User: The target is methylated-DNA--protein-cysteine methyltransferase from Niabella: MTQYVYKEITSPTGPLRLITDGKHLIGVLWKPFDDAEGLIQDAAHPVLVRTEEQLAAYFAGKRQQFELPLKFIGTDFQKRVWELLLDIPFGQTISYGEMAKRVGDIKTVRAVGGALNKNPIPIIVPCHRVVGSDGKMVGFGGGVANKIYLLDLENPKQQLALW

The starting nanobody is: QLQLVESGGGLVQAGGSMRLSCAASRNIGGDLMGWHRQAPGKQRELVAKIMREWAIYADSVKGRFTISRDNTKNTVYLQMNSLKVEDTAVYYCAALDLERVEYYWGQGTQVTVSS

How does it sit on the target?

Expert: It has no reliable placement. All structures and binding effects discussed here are predicted, not measured. Numbering runs sequentially along each chain, without an antibody scheme.

User: What do the binder mutations L32V in CDR1 and Y103W in CDR3 do?

Expert: Neither Leu32 nor Tyr103 has assignable contacts. The predicted effect is negative, so the start remains the running best. The variant also lacks a clear pose, leaving the cause unknown.

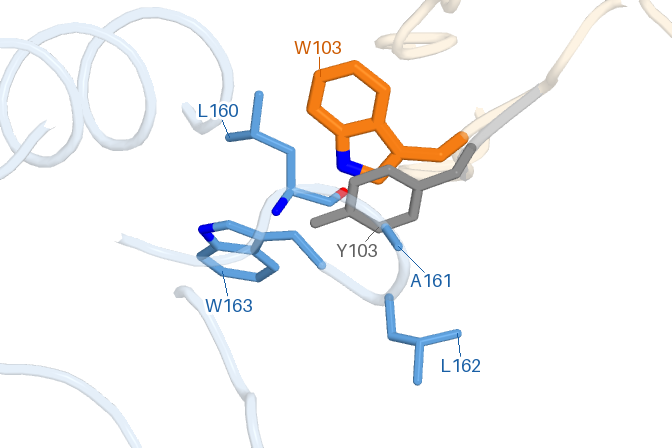
Y103W near target Leu160, Ala161, Leu162 and Trp163, with the old binder laid onto the new pose (old side chain gray, new orange, target blue). Dashes in these pictures mark polar contacts in a single prediction; the text goes by what most predictions agree on, which may be fewer bonds.

User: And K49Q in CDR2 with L98Y in CDR3?

Expert: Lys49 and Leu98 have no defined partners yet. Again the predicted effect is negative, and no dependable pose emerges to explain it.

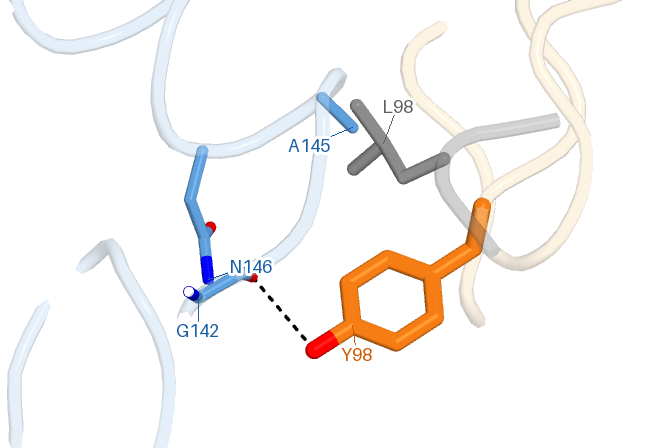
L98Y near target Gly142, Ala145 and Asn146, with the old binder laid onto the new pose.

User: What about W54F in CDR2 with Y103A?

Expert: Trp54 and Tyr103 likewise have no known partners. The predicted effect is strongly positive, making this the running best. A pose appears: Phe54 lies against target Thr10, Ser11 and Pro12, and Ala103 against target Leu162. Less bulk may let the binder settle, though neither mutation is isolated.

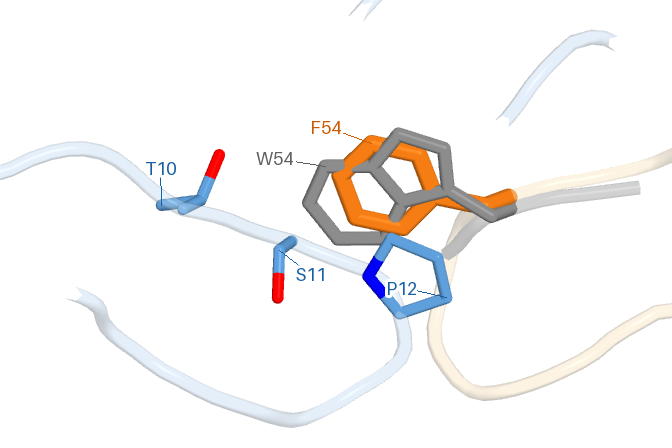
W54F beside target Thr10, Ser11 and Pro12.

User: How do M51D and R52K in CDR2 fare?

Expert: Met51 rests on target Pro12 and Tyr149; Arg52 hydrogen-bonds to the target's Pro12 backbone and touches Gly14. The pair has a large negative predicted effect. The pose becomes uncertain, perhaps because aspartate puts a charge between two rings, or because lysine cannot reproduce arginine's bonding.

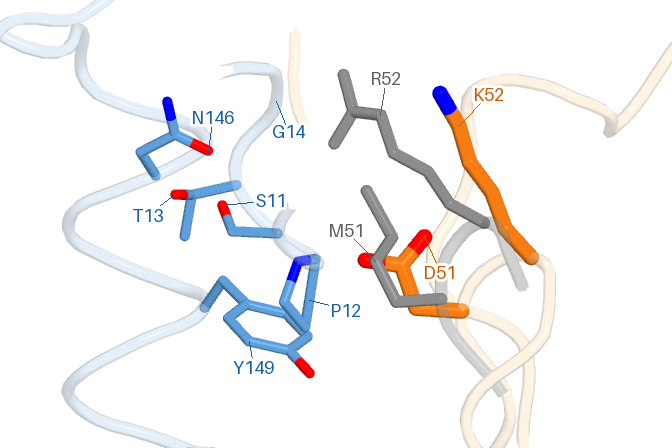
M51D and R52K near target Pro12, Gly14, Asn146 and Tyr149.

User: And M51R with I56V, also in CDR2?

Expert: Met51 contacts target Pro12 and Tyr149, while Ile56 grazes target Phe59 and Leu153. The predicted effect is positive, and both mutations enter the running best. Arg51 keeps the packing and adds hydrogen bonds to the target's Pro12 backbone and Asn146. Val56 stays peripheral, so those bonds are a plausible but unproven cause.

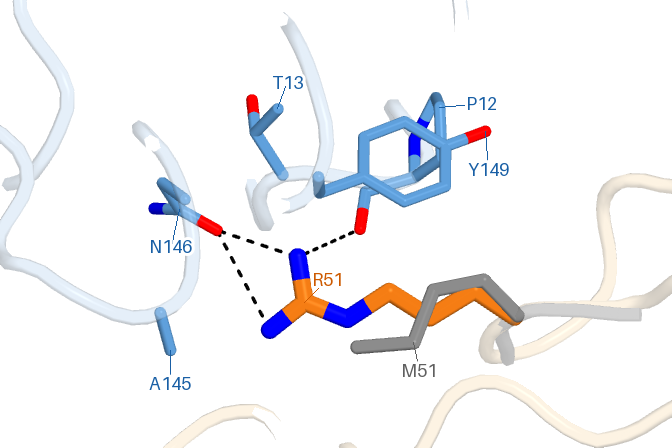
M51R among target Pro12, Asn146 and Tyr149.

User: What happens with V56W plus L96Y in CDR3?

Expert: Val56 skims target Phe59 and Leu153; Leu96 presses on target Leu162 and Trp163. Here the predicted effect is strongly negative. Trp56 finds no stable partner, and Tyr96 keeps only Trp163. Despite some gains elsewhere, binder Lys49 and Ala94 lose Trp163, suggesting that added bulk disturbs the fit.

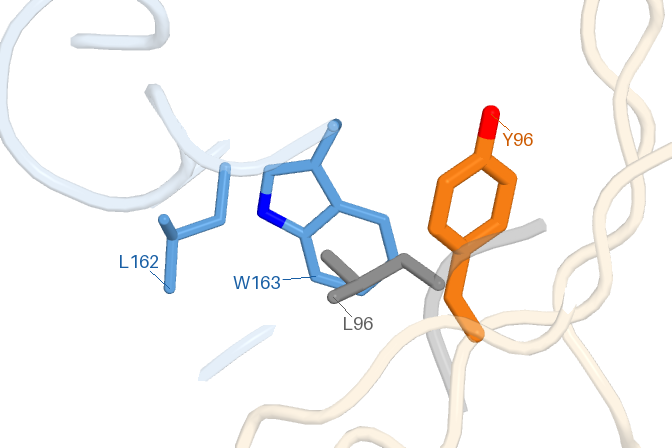
L96Y beside target Leu162 and Trp163.

User: What of A94G and E99R in CDR3?

Expert: Ala94 sits against target Trp163, and Glu99 brushes target Ala145. A negative effect is predicted. Gly94 hardly reaches Trp163 and Arg99 stays marginal, so the missing methyl group may matter.

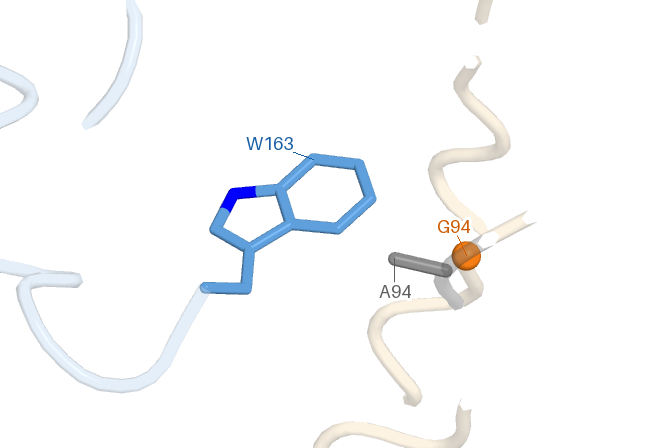
A94G beside target Trp163.

User: And M33V in CDR1 with R52T?

Expert: Met33 grazes target Trp163; Arg52 bonds to the target's Pro12 backbone and lies against Pro12 and Gly14. The predicted effect is sharply negative. Val33 remains marginal, Thr52 loses the bond, and binder Arg51 stops packing against Pro12. Threonine is probably too short to hold this loop.

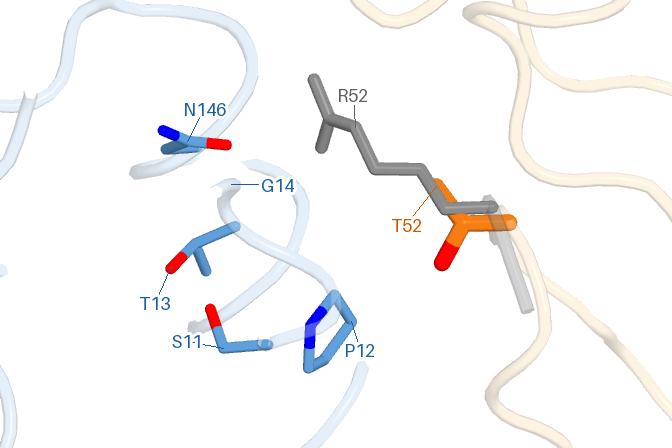
R52T near target Ser11, Pro12 and Gly14.

User: What if F54W and V56I restore two starting residues?

Expert: Phe54 covers target Thr10 to Pro12, and Val56 skims target Phe59 and Leu153. The predicted effect is about neutral, so the running best stands. Trp54 adds target Ala56 and Phe59, and Ile56 meets target Ala60. The contacts do not explain why this brings no gain.

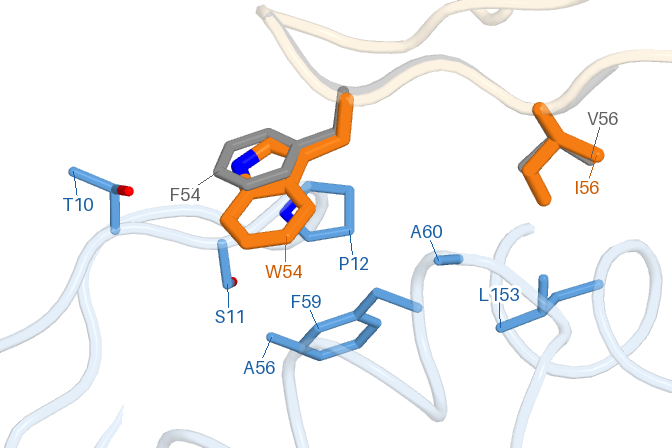
F54W and V56I near target Pro12, Ala56, Phe59 and Ala60.

User: How about K49R with F54L?

Expert: Lys49 forms a salt bridge with target Asp152 and leans on Trp163; Phe54 covers target Thr10 to Pro12. This variant's predicted effect is strongly negative. No reliable pose remains. Lysine's shape or the flat ring at binder position 54 may be needed.

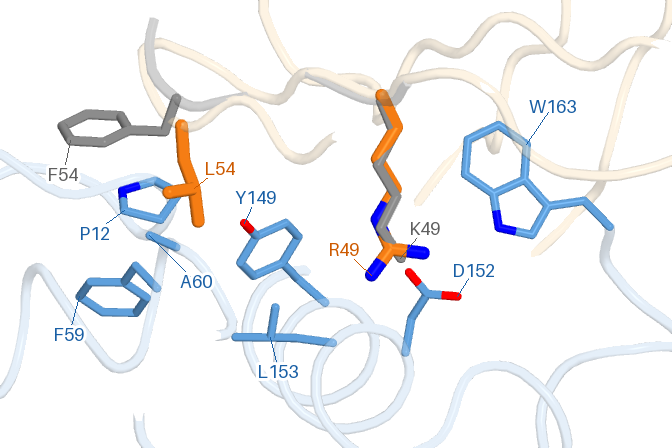
K49R and F54L laid onto the earlier pose, near target Pro12, Asp152 and Trp163.

User: And R51K with L96F?

Expert: Arg51 links target Pro12, Asn146 and Tyr149; Leu96 contacts target Leu162 and Trp163. A large negative effect is predicted. Lys51 loses the Asn146 bond and Pro12 packing. Phe96 adds target Leu160, but binder Lys49 and Val101 lose packing. Lysine probably cannot bridge as arginine does, and the ring may crowd its neighbours.

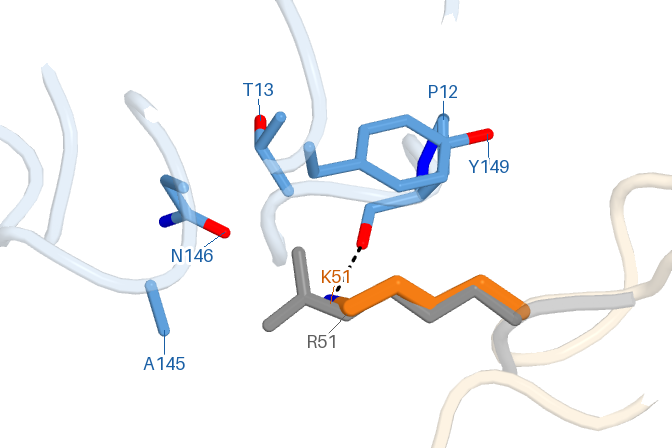
R51K among target Pro12, Asn146 and Tyr149.

User: What do L32Q and R51H do?

Expert: Leu32 lies against target Tyr149 and Trp163; Arg51 bonds to target Pro12 and Asn146. Their replacement has a strongly negative predicted effect. Gln32 keeps its packing and bonds to target Asp152, but His51 retains only Tyr149. Losing arginine's bonds may outweigh the new one.

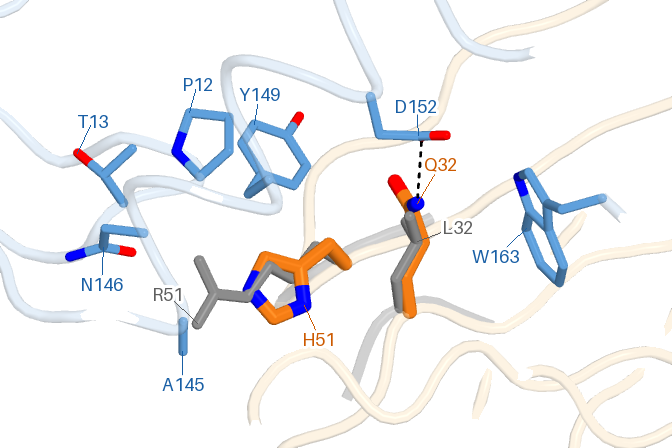
L32Q and R51H near target Pro12, Asn146, Tyr149 and Asp152.

User: And R52Y with F54W?

Expert: Arg52 engages target Pro12 and Gly14, and Phe54 covers target Thr10 to Pro12. The predicted effect is positive, giving a new running best. Tyr52 rests on Pro12 without the backbone bond, and Trp54 extends to target Phe59. Binder Leu32 and Lys49 gain contacts with target Asp152, while binder Arg51 and Val101 lose some packing. Aromatic rings often suit proline, which may help, but neither mutation can be credited alone.

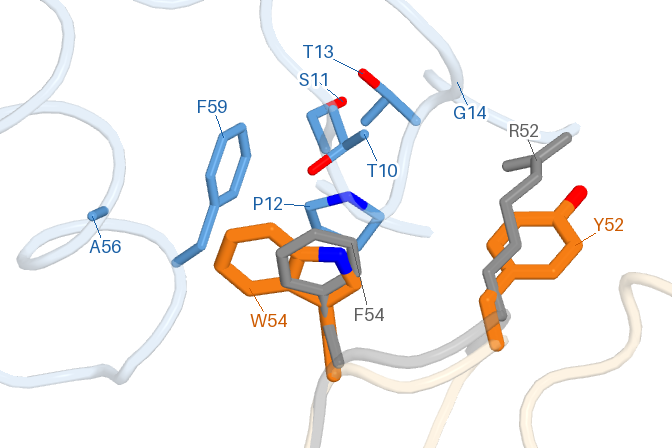
R52Y and F54W near target Thr10, Pro12, Gly14 and Phe59.

User: What about G34K in CDR1 with A94S?

Expert: Gly34 just reaches target Trp163, and Ala94 sits against it. The predicted effect comes out negative. Lys34 gains a salt bridge to target Asp152, but binder positions 32, 36, 49 and 94 lose their Trp163 packing, apparently the greater cost.

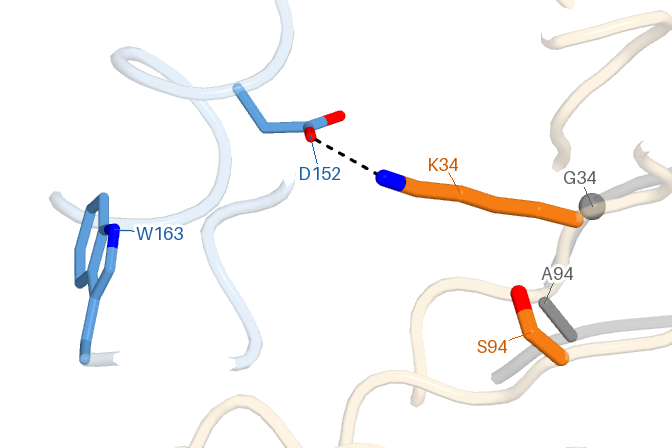
G34K and A94S near target Asp152 and Trp163.

User: And G34N with Y52H?

Expert: Gly34 grazes target Trp163, and Tyr52 rests on target Pro12. The predicted effect is heavily negative. Both new residues pack against those partners, but binder Lys49 loses Trp163 and its bond to the target's Asp152 backbone. As with G34K, a side chain at 34 may displace Lys49.

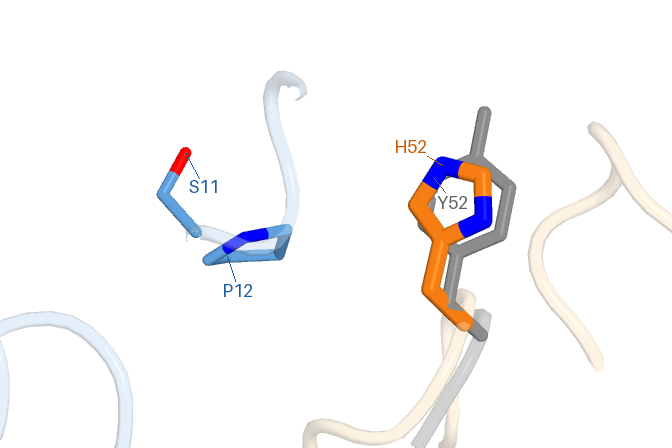
Y52H beside target Ser11 and Pro12.

User: How do L32I and L98I fare?

Expert: Leu32 touches target Tyr149, Asp152 and Trp163; Leu98 touches target Ala145, Ile148 and Tyr149. Together the mutations have a large negative predicted effect. Ile32 loses Asp152, Ile98 loses Tyr149, and nearby contacts shift. Branching closer to the backbone may fit this target helix poorly.

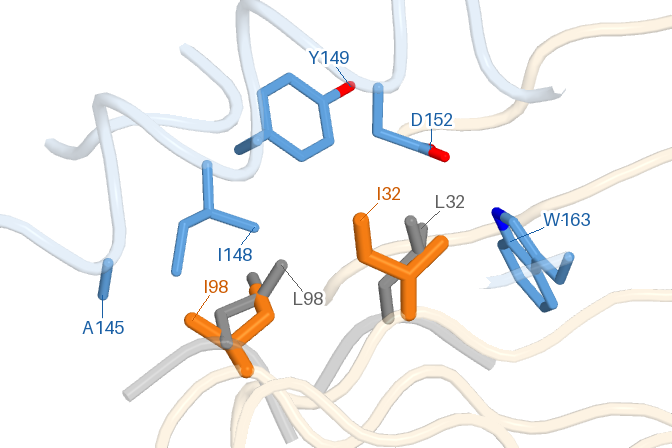
L32I and L98I near target Ala145, Ile148, Tyr149 and Asp152.

User: What about K49Y with A94W?

Expert: Lys49 holds target Asp152 through a salt bridge and a backbone hydrogen bond, and both binder residues contact target Trp163. The predicted effect is strongly negative. The binder has no dependable placement, plausibly through lost charge pairing and crowding.

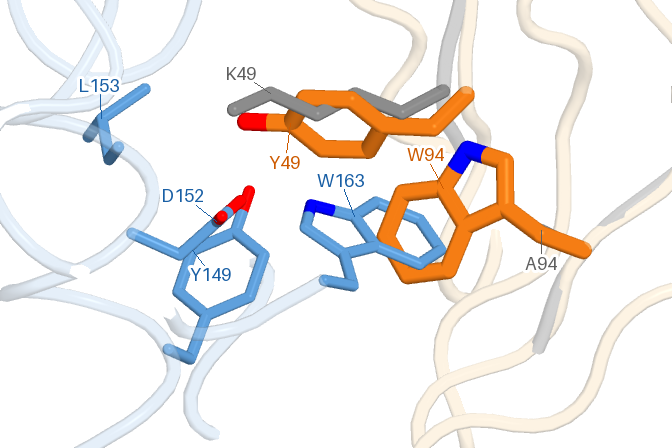
K49Y and A94W laid onto the earlier pose, near target Asp152 and Trp163.

User: And V56I with L96M?

Expert: Val56 skims target Phe59, Ala60 and Leu153; Leu96 presses on target Leu162 and Trp163. A negative effect is predicted. Ile56 stays peripheral and Met96 adds target Leu160, but target Asp152 loses its packing with binder Leu32 and its backbone bond to binder Lys49, which may explain the decline.

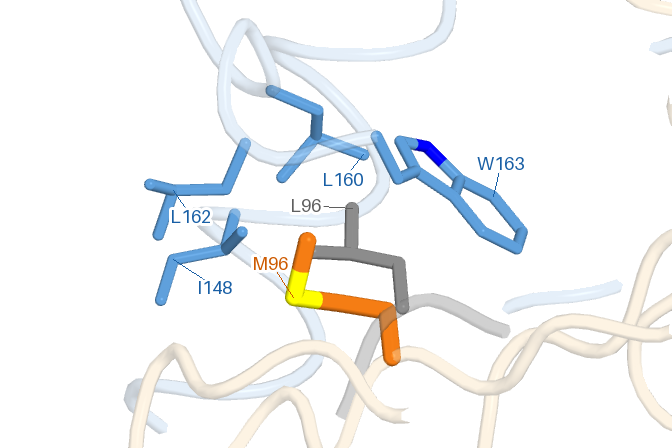
L96M near target Ile148, Leu160, Leu162 and Trp163.

User: Which design is best overall?

Expert: The variant made by R52Y and F54W: QLQLVESGGGLVQAGGSMRLSCAASRNIGGDLMGWHRQAPGKQRELVAKIRYEWAVYADSVKGRFTISRDNTKNTVYLQMNSLKVEDTAVYYCAALDLERVEAYWGQGTQVTVSS

It differs from the start by M51R, R52Y, I56V and Y103A, since position 54 returns to tryptophan. The combined predicted effect is strongly positive, and the interface is confidently modelled.

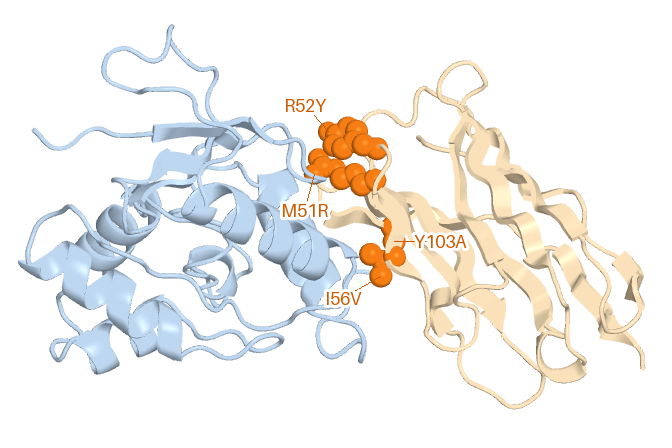
The final complex, target pale blue and binder pale orange, with side chains that differ from the start as orange spheres.

User: What does this target want from a binder?

Expert: The predictions favor a snug pocket for target Trp163, lined by binder Leu32, Lys49, Ala94, Leu96 and Ala103, with framework His36 and Trp105.

Along the target helix, they favor binder Lys49 paired with Asp152, binder Arg51 bridging Asn146 and the Pro12 backbone, and binder leucines 32 and 98 against Tyr149. Over the target's Pro12 loop, they favor aromatic rings at binder positions 52 and 54.

They disfavor variants with a side chain at binder position 34, bulky rings at 94 or 96, or even similar substitutes for Lys49, Arg51 and the interface leucines. Because mutations come in pairs, these preferences are inferences, but a new contact seldom appears to repay disturbing the fit around target Asp152 and Trp163.